# Antibody side chains against a DUF4373 domain-containing protein

The target is a bacterial DUF4373 domain-containing protein.

Target sequence: MQKRLLVPSRVRRVPRQFSWVDQRLVRDHHIERCDTAALALYLLLVTVADARGLSYYADASIGRLLSLRPEPLAAARETLTHTGLIAYEAPLYQVLALDAPPATTPLSRSPPVHSRSPGATRGLRSMQEILHQTLGGPS

Starting antibody Fv, numbered sequentially along each chain: VH: QITLKESGPTLVKPTQTLTLTCTFSGFSLSSAVIAVSWIRQPPGKALEWLASIYRYDDKDYNPSLKSRLTVTKDTSKNQVVLTMTNMDPVDTATYYCARQYAPNFDYWGQGTLVTVSS VL: DIQMTQSPSSLSTSVGDRVTITCRASQDFLLEVAWYQQKPGKAPKLLIYDTSTLQSGVASRFSGSGSGTDFTFTISSLQPEDVATYFCQQHDDSTFTFGQGTKLEIK

The predicted pose of the binder on its target:
Amino acid sequence: MQKRLLVPSRVRRVPRQFSWVDQRLVRDHHIERCDTAALALYLLLVTVADARGLSYYADASIGRLLSLRPEPLAAARETLTHTGLIAYEAPLYQVLALDAPPATTPLSRSPPVHSRSPGATRGLRSMQEILHQTLGGPS
Amino acid sequence: QITLKESGPTLVKPTQTLTLTCTFSGFSLSSAVIAVSWIRQPPGKALEWLASIYRYDDKDYNPSLKSRLTVTKDTSKNQVVLTMTNMDPVDTATYYCARQYAPNFDYWGQGTLVTVSS
Amino acid sequence: DIQMTQSPSSLSTSVGDRVTITCRASQDFLLEVAWYQQKPGKAPKLLIYDTSTLQSGVASRFSGSGSGTDFTFTISSLQPEDVATYFCQQHDDSTFTFGQGTKLEIK
């Protein structure tokens, strides 16, 4: 099946201000450990975080935006923390790098048997690495 | 009891470098959500945040002043030091240090007035 | 980058009156605001954080509300000791911006 534009006049471009999601969220199966509420929270946190993945938000504001009551919100946060996608120390959030396996399943990934070529490994560069070079990382 | 106190010169000449010390007690930089911050207030004007320093020596600076500001800490003395280069009469203000708890400033020093004039 | 504009710049009213001060942000993006009280010659005192949460030890006559770009600070029944300048404060991308202040006086 050929991919084609459905609305040719609306092809997106990278804006001056943007956020990014590591493709390993899907490729390394992190997304499968989260329910819908956890993924909604993750998307919000990625969208609002600074270049270091940091943000400060009250539960009331997040709950209002995502239409989550306090208990589902806390459960979503616990899921994201447990899976290693975020760290949380109230009210501070940090979106975490996906370079290491989740702390709860250190043996969940095995190295590919058919070996990794240098090009294949380098071809999986994160925007986080690019942003650190472009935006001038923290001092 | 949490306290902070600013110390340093009260009169500085234009082009000179200002160095202010914040000595604090009753808390430490023991958590990622705690910082010590510098805020100034020109007479009769709004507060202006200058810099924050955190547990692991990470720092945030006001982008409009970043080239002139340096903040450092000495955790063994419970001190934070602000350095501001190339002072100008428009920098005349009361300089405060404050405890930052996450995004808010919940404890403040009394402030020290710094006058920049010839 | 976000500018905070307070209104009114000054306000004179009577003991027992309801006081309302507003802050408007130049951008709308999940802002939370804090409100501070500053008496002449004194450092600011945090009253409200996260838009509507009272700081410990702050009288219940103070309240905050709002979302988006429009935020409101309210004193339900003005007391003589509430004469001060009031400031809003926001944070964005690890920076902090204060409103220019509202001077509150008793008539």
């Amino acid at each position: 099946m050929q991919k084609r534009l459905l609305v040719p006049s609306r092809v997106r471009r990278v804006p001056r201000q943007f956020s990014w999601v590591d493709q390993r969220l899907v490729r390394d199966h992190h997304i499968e450990r989260c329910d819908t509420a956890a993924l909604a929270l993750y998307l919000l946190l990625v969208t609002v975080a600074d270049a270091r993945g940091l943000s400060y938000y009250a539960d009331a504001s997040i709950g209002r935006l995502l239409s989550l009551r306090p208990e589902p919100l806390a459960a979503a946060r616990e899921t994201l923390t447990h899976t290693g996608l975020i760290a949380y120390e109230a009210p501070l959030y940090q979106v975490l790098a996906l370079d290491a396996p989740p702390a709860t399943t250190p043996l969940s990934r095995s190295p590919p048997v058919h070996s990794r070529s240098p090009g294949a490994t380098r071809g999986l560069r994160s925007m986080q690495e690019i942003l650190h070079q472009t935006l001038g990382g923290p001092s | 009891q949490i306290t902070l106190k600013e110390s340093g010169p009260t009169l500085v000449k234009p082009t000179q470098t200002l160095t202010l010390t914040c000595t604090f007690s009753g808390f430490s930089l023991s958590s990622a959500v705690i910082a010590v911050s510098w805020i100034r207030q020109p007479p009769g004007k709004a507060l202006e945040w200058l810099a924050s320093i955190y547990r692991y020596d990470d720092k945030d600076y006001n982008p409009s002043l970043k080239s002139r500001l340096t903040v450092t800490k000495d955790t063994s003395k419970n001190q934070v030091v602000l350095t501001m280069t190339n002072m100008d009469p428009v920098d005349t203000a009361t300089y405060y240090c404050a405890r930052q708890y996450a995004p808010n400033f919940d404890y403040w020093g009394q402030g020290t007035l710094v006058t920049v004039s010839s | 980058d976000i500018q905070m504009t307070q209104s009114p710049s000054s306000l004179s009213t009577s003991v027992g009156d309801r006081v309302t001060i507003t802050c408007r942000a130049s951008q709308d993006f999940l802002l939370e605001v804090a409100w501070y009280q500053q008496k002449p010659g004194k450092a600011p005192k945090l009253l409200i954080y996260d838009t509507s949460t009272l700081q410990s030890g702050v009288a219940s006559r103070f309240s905050g509300s709002g979302s988006g770009t429009d935020f409101t600070f309210t004193i339900s029944s003005l007391q003589p000791e509430d004469v001060a300048t009031y400031f809003c404060q926001q944070h964005d991308d690890s920076t902090f911006t204060f409103g220019q202040g509202t001077k509150l006086e008793i008539k």

Every structure and outcome here is a computational prediction, with no experimental measurement behind it.

## Loops around target V48, D50 and E89

Trial 1 combines heavy-chain D58Y with light-chain F29W in the starting design, our first incumbent, or best design so far. D58, in CDR-H2, has no consistent target contact, while F29, in CDR-L1, rests against target V48. The pair is predicted to be harmful and is dropped. The variant cannot be placed reliably on the target, so its contacts are unknown. Both edits add bulk, but either could be responsible.

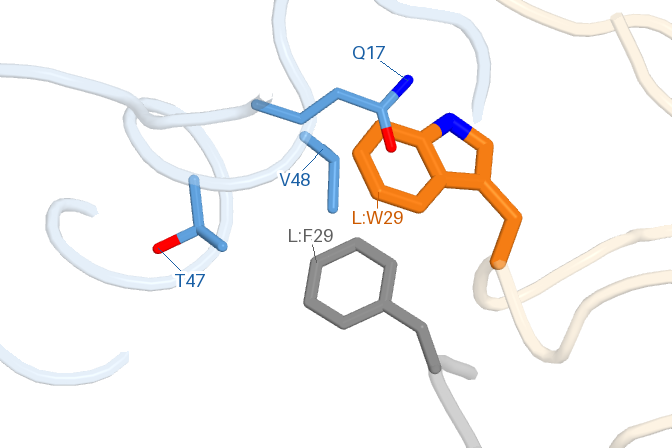
Light-chain F29W is shown with target Q17, T47 and V48, with the old side chain in gray, the new one in orange and target residues in blue. The close-ups each come from a single predicted structure, whose polar contacts are dashed; a bond that most other predictions lack is treated as absent in the text.

Trial 2 changes the same non-contacting aspartate alone, with heavy-chain D58S. This edit is also predicted to be harmful, and the binding arrangement is again uncertain. Serine is small, so bulk cannot explain both results. The shared loss of the carboxylate may matter, although no contact shows why. D58 stays.

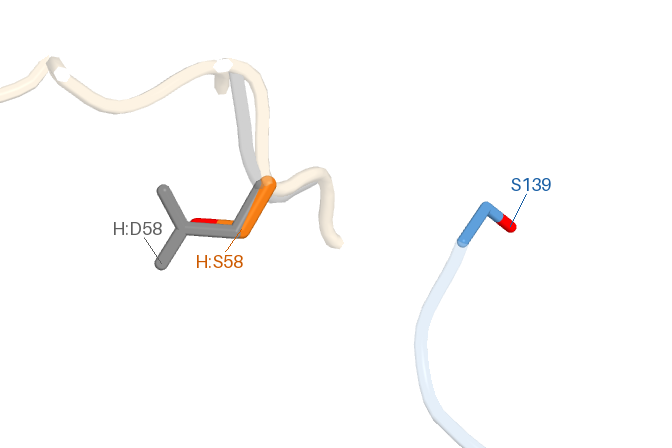
Heavy-chain D58S is laid onto the incumbent's pose, with target S139 drawn.

Trial 3 makes heavy-chain S31R/Y101P. S31, in CDR-H1, hydrogen-bonds to target E89, and Y101, in CDR-H3, grazes target A90. The combination is predicted to be harmful, so the incumbent stands. No dependable pose emerges. Arginine complements glutamate in charge but may be too long to replace serine here, and proline could distort CDR-H3. The two effects cannot be separated.

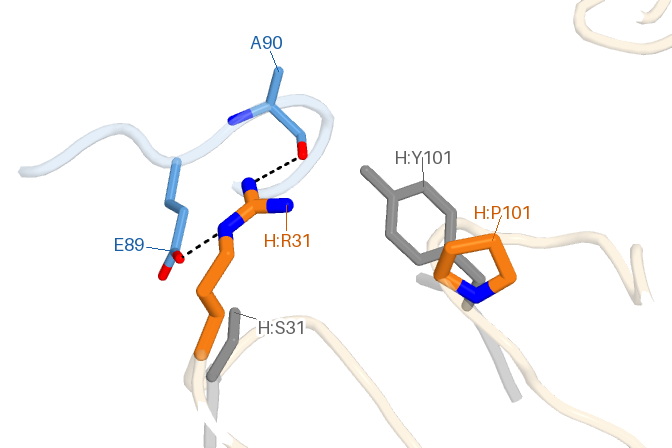
Heavy-chain S31R/Y101P appears with target E89 and A90.

In trial 4, light-chain S94D replaces a CDR-L3 serine that hydrogen-bonds to target D50 and R52. The prediction is that this is harmful, and serine is retained. The variant's placement is unresolved, but repulsion is a plausible cause: light-chain D93 already lies near target D50, and the edit brings another negative charge to that neighborhood.

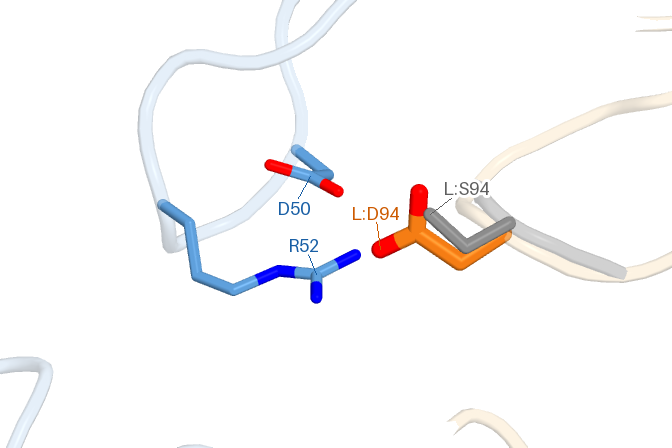
Light-chain S94D is overlaid on the incumbent's pose beside target D50 and R52.

## CDR-H3 against target Y56 and P91

Trial 5 makes heavy-chain A102G, removing a methyl group that sits against target Y56 and P91. The edit is predicted to be very helpful, and this variant becomes the incumbent. The antibody shifts, and glycine only brushes those two residues. Less packing can thus accompany a better prediction. Perhaps the missing methyl group, or glycine's greater backbone freedom, lets the surrounding interface settle more comfortably.

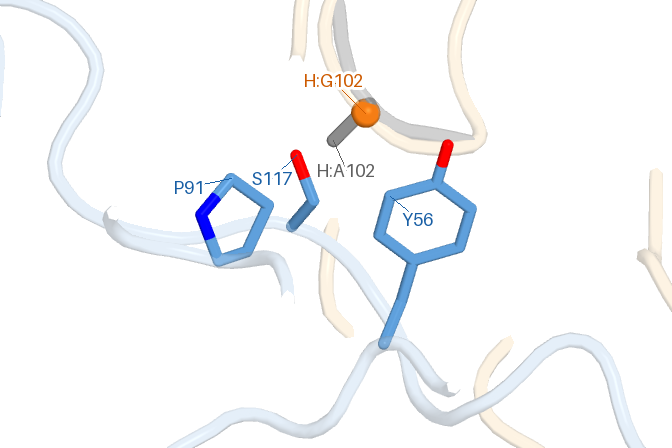
Heavy-chain A102G is shown with target Y56, P91 and S117, with the old binder laid onto the new pose.

Trial 6 pairs heavy-chain G102H with light-chain D50E. G102 lightly touches target Y56 and P91, while light-chain D50, in CDR-L2, lies against target A58. Together the edits are predicted to be very harmful, and neither is kept. There is no trustworthy pose to inspect. A histidine ring may crowd a site where glycine outperforms alanine, though the longer light-chain acid could contribute.

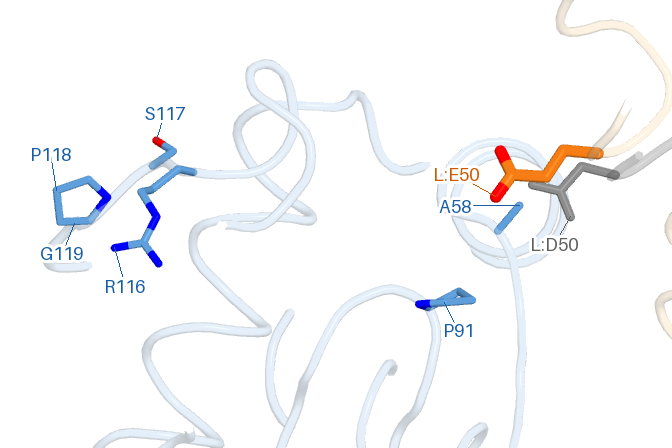
Light-chain D50E is shown with target A58, P91 and R116 through G119.

Trial 7 makes heavy-chain Y101A/G102D. In the incumbent, Y101 skims target A90 and P91, and G102 skims target Y56 and P91. This pair, too, is predicted to be strongly harmful and is discarded. With the complex poorly defined, we can only infer a cause. Aspartate adds size and charge beside largely nonpolar rings, while removing the tyrosine ring may deprive the loop of support.

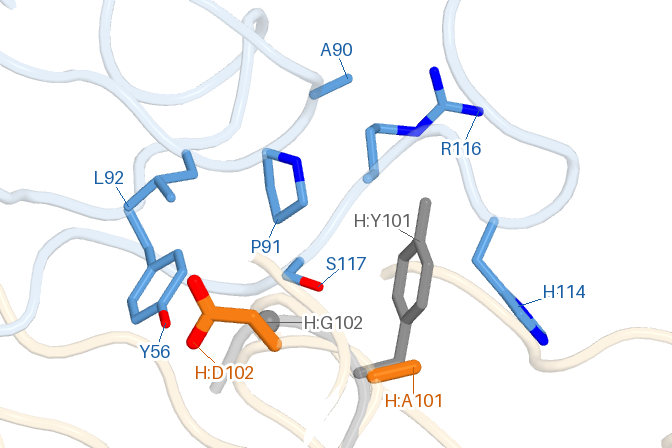
Heavy-chain Y101A/G102D is laid onto the incumbent's pose, with target residues including Y56, A90, P91 and L92.

## Contacts along target Y56 to S61

Trial 8 tests light-chain E32V, at a CDR-L1 glutamate that hydrogen-bonds to target S61. Valine is predicted to be harmful, so glutamate remains. In the shifted complex, valine hardly reaches target S61, and light-chain F29 loses its packing against target V48. A short hydrocarbon side chain cannot replace the hydrogen bond, which probably helps position this loop.

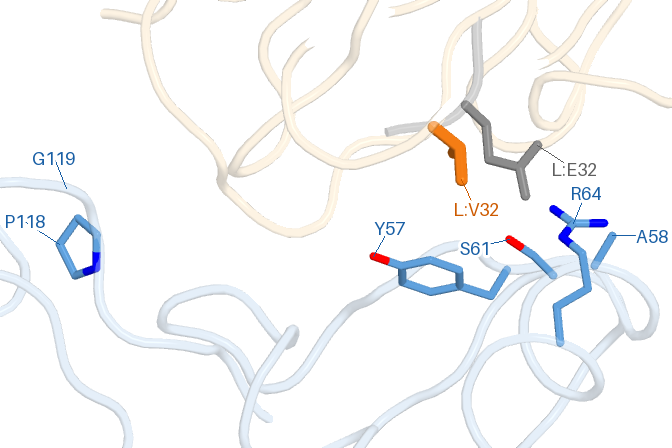
Light-chain E32V appears with target residues including Y57, A58, S61 and R64.

Trial 9 makes light-chain D50N, at the aspartate resting on target A58. The edit is predicted to be harmless, with no clear gain, and the incumbent is unchanged. Asparagine keeps the contact as the pose adjusts, and light-chain E32 gains packing against target Y57. Since asparagine resembles aspartate in shape, the negative charge appears dispensable here.

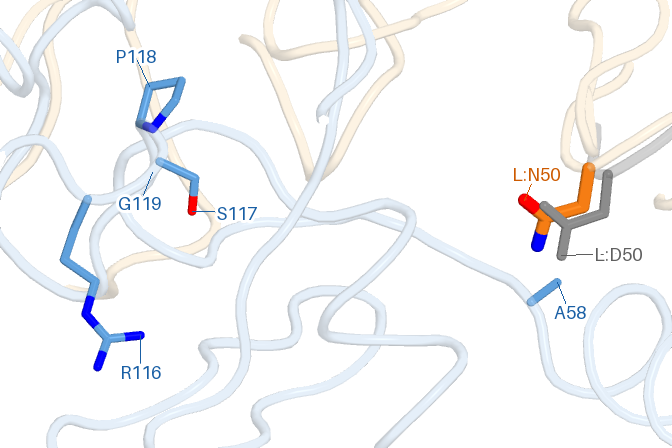
Light-chain D50N is drawn with target A58 and R116 through G119.

Trial 10 combines light-chain E32V/D50Q, changing both the hydrogen-bond partner of target S61 and the residue against target A58. The predicted effect is very harmful, and both edits are dropped. No reliable binding geometry is found. Because E32V alone costs less, glutamine seems to add damage in this background. Like glutamate in trial 6, it is one carbon longer than aspartate or asparagine, though neither longer residue is tested alone.

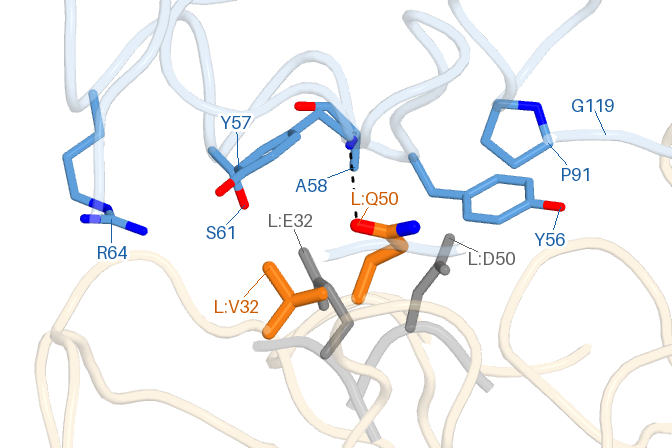
Light-chain E32V/D50Q is shown with target residues including Y56, Y57, A58 and S61.

Trial 11 joins heavy-chain P103H to light-chain H91N. The original residues, in CDR-H3 and CDR-L3 respectively, both press against target Y56. Replacing them is predicted to be severely harmful, and the incumbent holds. The variant has no well-defined position on the target. Proline and histidine rings may cradle the tyrosine in a way the replacements cannot, but their individual contributions remain unknown.

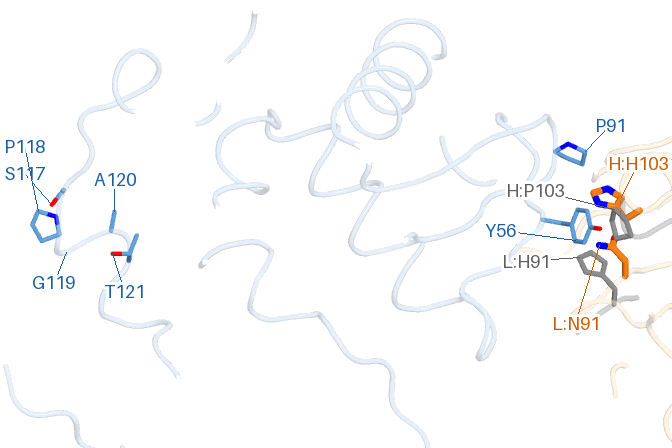
Heavy-chain P103H and light-chain H91N appear with target Y56, P91 and S117 through T121.

## CDR-H1 and CDR-L3 at the margins of the interface

Trial 12 makes heavy-chain A35G, in CDR-H1, and light-chain D92P, in CDR-L3. Neither original residue contacts the target consistently. The pair is predicted to be helpful, and both edits enter the incumbent.

The new residues also lack steady contacts, but the antibody repositions. Light-chain L31 now packs against target Y57, and light-chain D93 no longer sits close to the like charge of target D50. Meanwhile, light-chain F29 loses its packing with target V48, and light-chain S94 loses its hydrogen bond to target R52. The benefit looks indirect, perhaps through altered loop shape and reduced repulsion, and cannot be assigned to either edit.

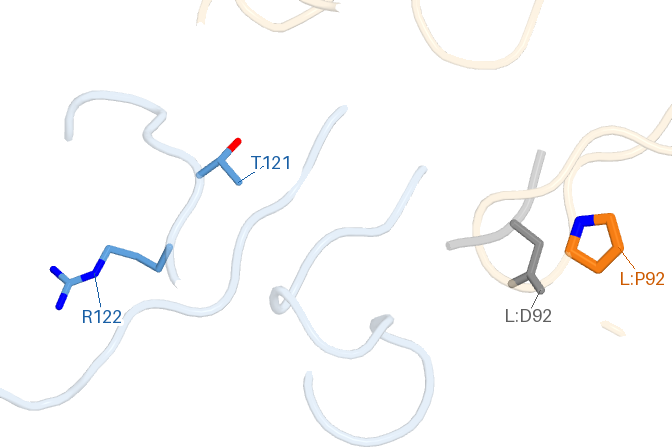
Light-chain D92P is shown with target T121 and R122.

Trial 13 makes light-chain P92D/D93N, restoring one aspartate and neutralizing its neighbor. Neither P92 nor D93 has a persistent target contact in the incumbent. These edits are predicted to be helpful and are carried forward, alongside heavy-chain A35G/A102G.

D92 still has no steady partner, while N93 lightly touches target A49 and D50. In the new pose, light-chain F29 regains target V48, and light-chain L30 adds packing against target L44 and a backbone hydrogen bond to target Y57. Light-chain L31 gives up its packing on that tyrosine. A neutral amide may let CDR-L3 approach target D50 without repulsion, although removing the proline could also matter.

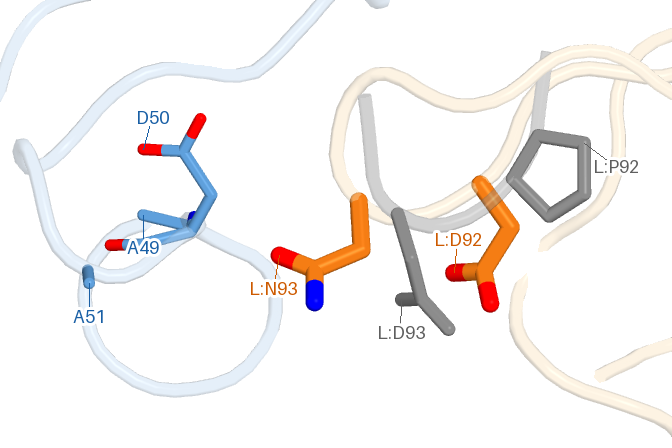
Light-chain P92D/D93N appears with target A49, D50 and A51.

## CDR-H3 positions 100 and 102 beside target Y56

Trial 14 makes heavy-chain Q100N/G102A. Both incumbent residues graze target Y56, and G102 also grazes target P91. The combination is predicted to be very harmful and is set aside. Alanine packs against target Y56, but the shorter N100 has no consistent contact. As the pose moves, heavy-chain P103 loses its packing on target Y56, while target Y57 loses both the backbone hydrogen bond with light-chain L30 and the packing from light-chain E32. One closer contact seems to come at the expense of others.

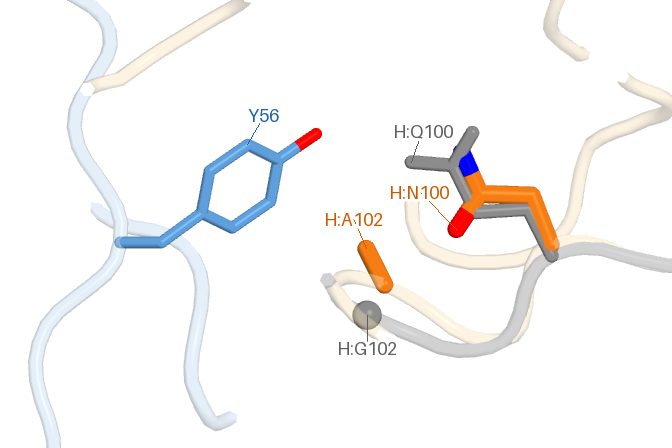
Heavy-chain Q100N/G102A is shown beside target Y56, with the old binder laid onto the new pose.

Trial 15 tests heavy-chain Q100E, at the glutamine that just reaches target Y56. This single edit is predicted to be strongly harmful, so glutamine stays. Glutamate keeps the faint contact, but the antibody shifts, separating light-chain F29 from target V48 and breaking the backbone hydrogen bond between light-chain L30 and target Y57. The side chains are similar in size, which points to the added charge or the lost hydrogen-bond donor.

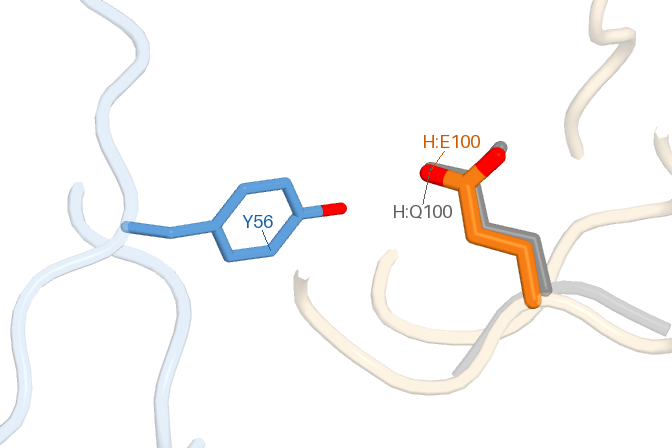
Heavy-chain Q100E is drawn beside target Y56.

Trial 16 makes heavy-chain G102A alone, at the glycine brushing target Y56 and P91. Restoring alanine is predicted to be harmful, and glycine is kept. The methyl group packs against both residues and the pose shifts. This agrees with trial 5 in suggesting that the site needs room or flexibility. The penalty is smaller than in trial 14, implying that Q100N adds harm there.

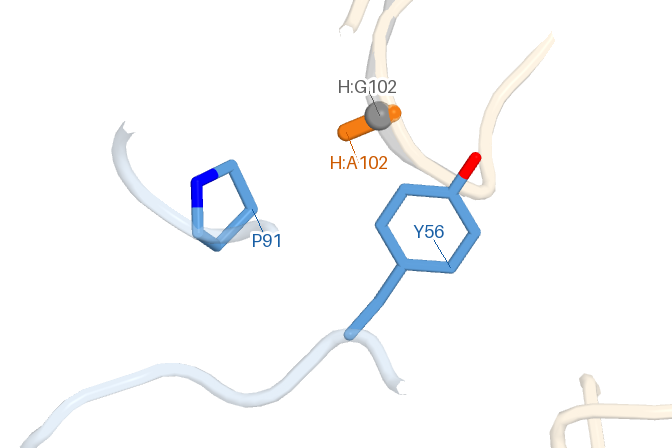
Heavy-chain G102A appears with target Y56 and P91.

## The interface as a whole

The best design comes from trial 13 and carries heavy-chain A35G/A102G and light-chain D93N. Together these edits are predicted to be very helpful relative to the start, and the interface is modelled with confidence.

Final sequence: VH: QITLKESGPTLVKPTQTLTLTCTFSGFSLSSAVIGVSWIRQPPGKALEWLASIYRYDDKDYNPSLKSRLTVTKDTSKNQVVLTMTNMDPVDTATYYCARQYGPNFDYWGQGTLVTVSS VL: DIQMTQSPSSLSTSVGDRVTITCRASQDFLLEVAWYQQKPGKAPKLLIYDTSTLQSGVASRFSGSGSGTDFTFTISSLQPEDVATYFCQQHDNSTFTFGQGTKLEIK

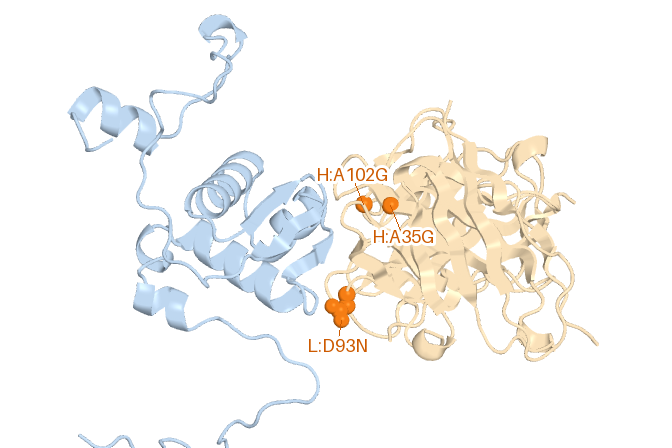
The whole final complex shows the target in pale blue and the binder in pale orange, with side chains that differ from the start as orange spheres.

The predictions favor a binder that holds target Y56 with the rings of heavy-chain P103 and light-chain H91, with glycine at heavy-chain 102 and neutral glutamine at heavy-chain 100. Hydrophobic light-chain F29 and L30 cover target V48, L44, Y57 and L65. Light-chain E32 supplies hydrogen bonds to target S61 and the backbone of target A58, while light-chain 50 accepts either aspartate or asparagine.

Elsewhere in the model, heavy-chain S31 hydrogen-bonds to target E89, and heavy-chain V33 packs against target E89 and L92. Target R52 forms a salt bridge with heavy-chain D60 and a backbone hydrogen bond with heavy-chain K59. None of these antibody positions is tested alone.

The predictions also favor keeping heavy-chain D58 and, near target D50, neutral polar residues at light-chain 93 and 94, although the evidence for 93 comes from a paired edit. They argue against enlarging heavy-chain 102, shortening or acidifying heavy-chain 100, and trading the polar reach of light-chain E32 for a short hydrophobic side chain.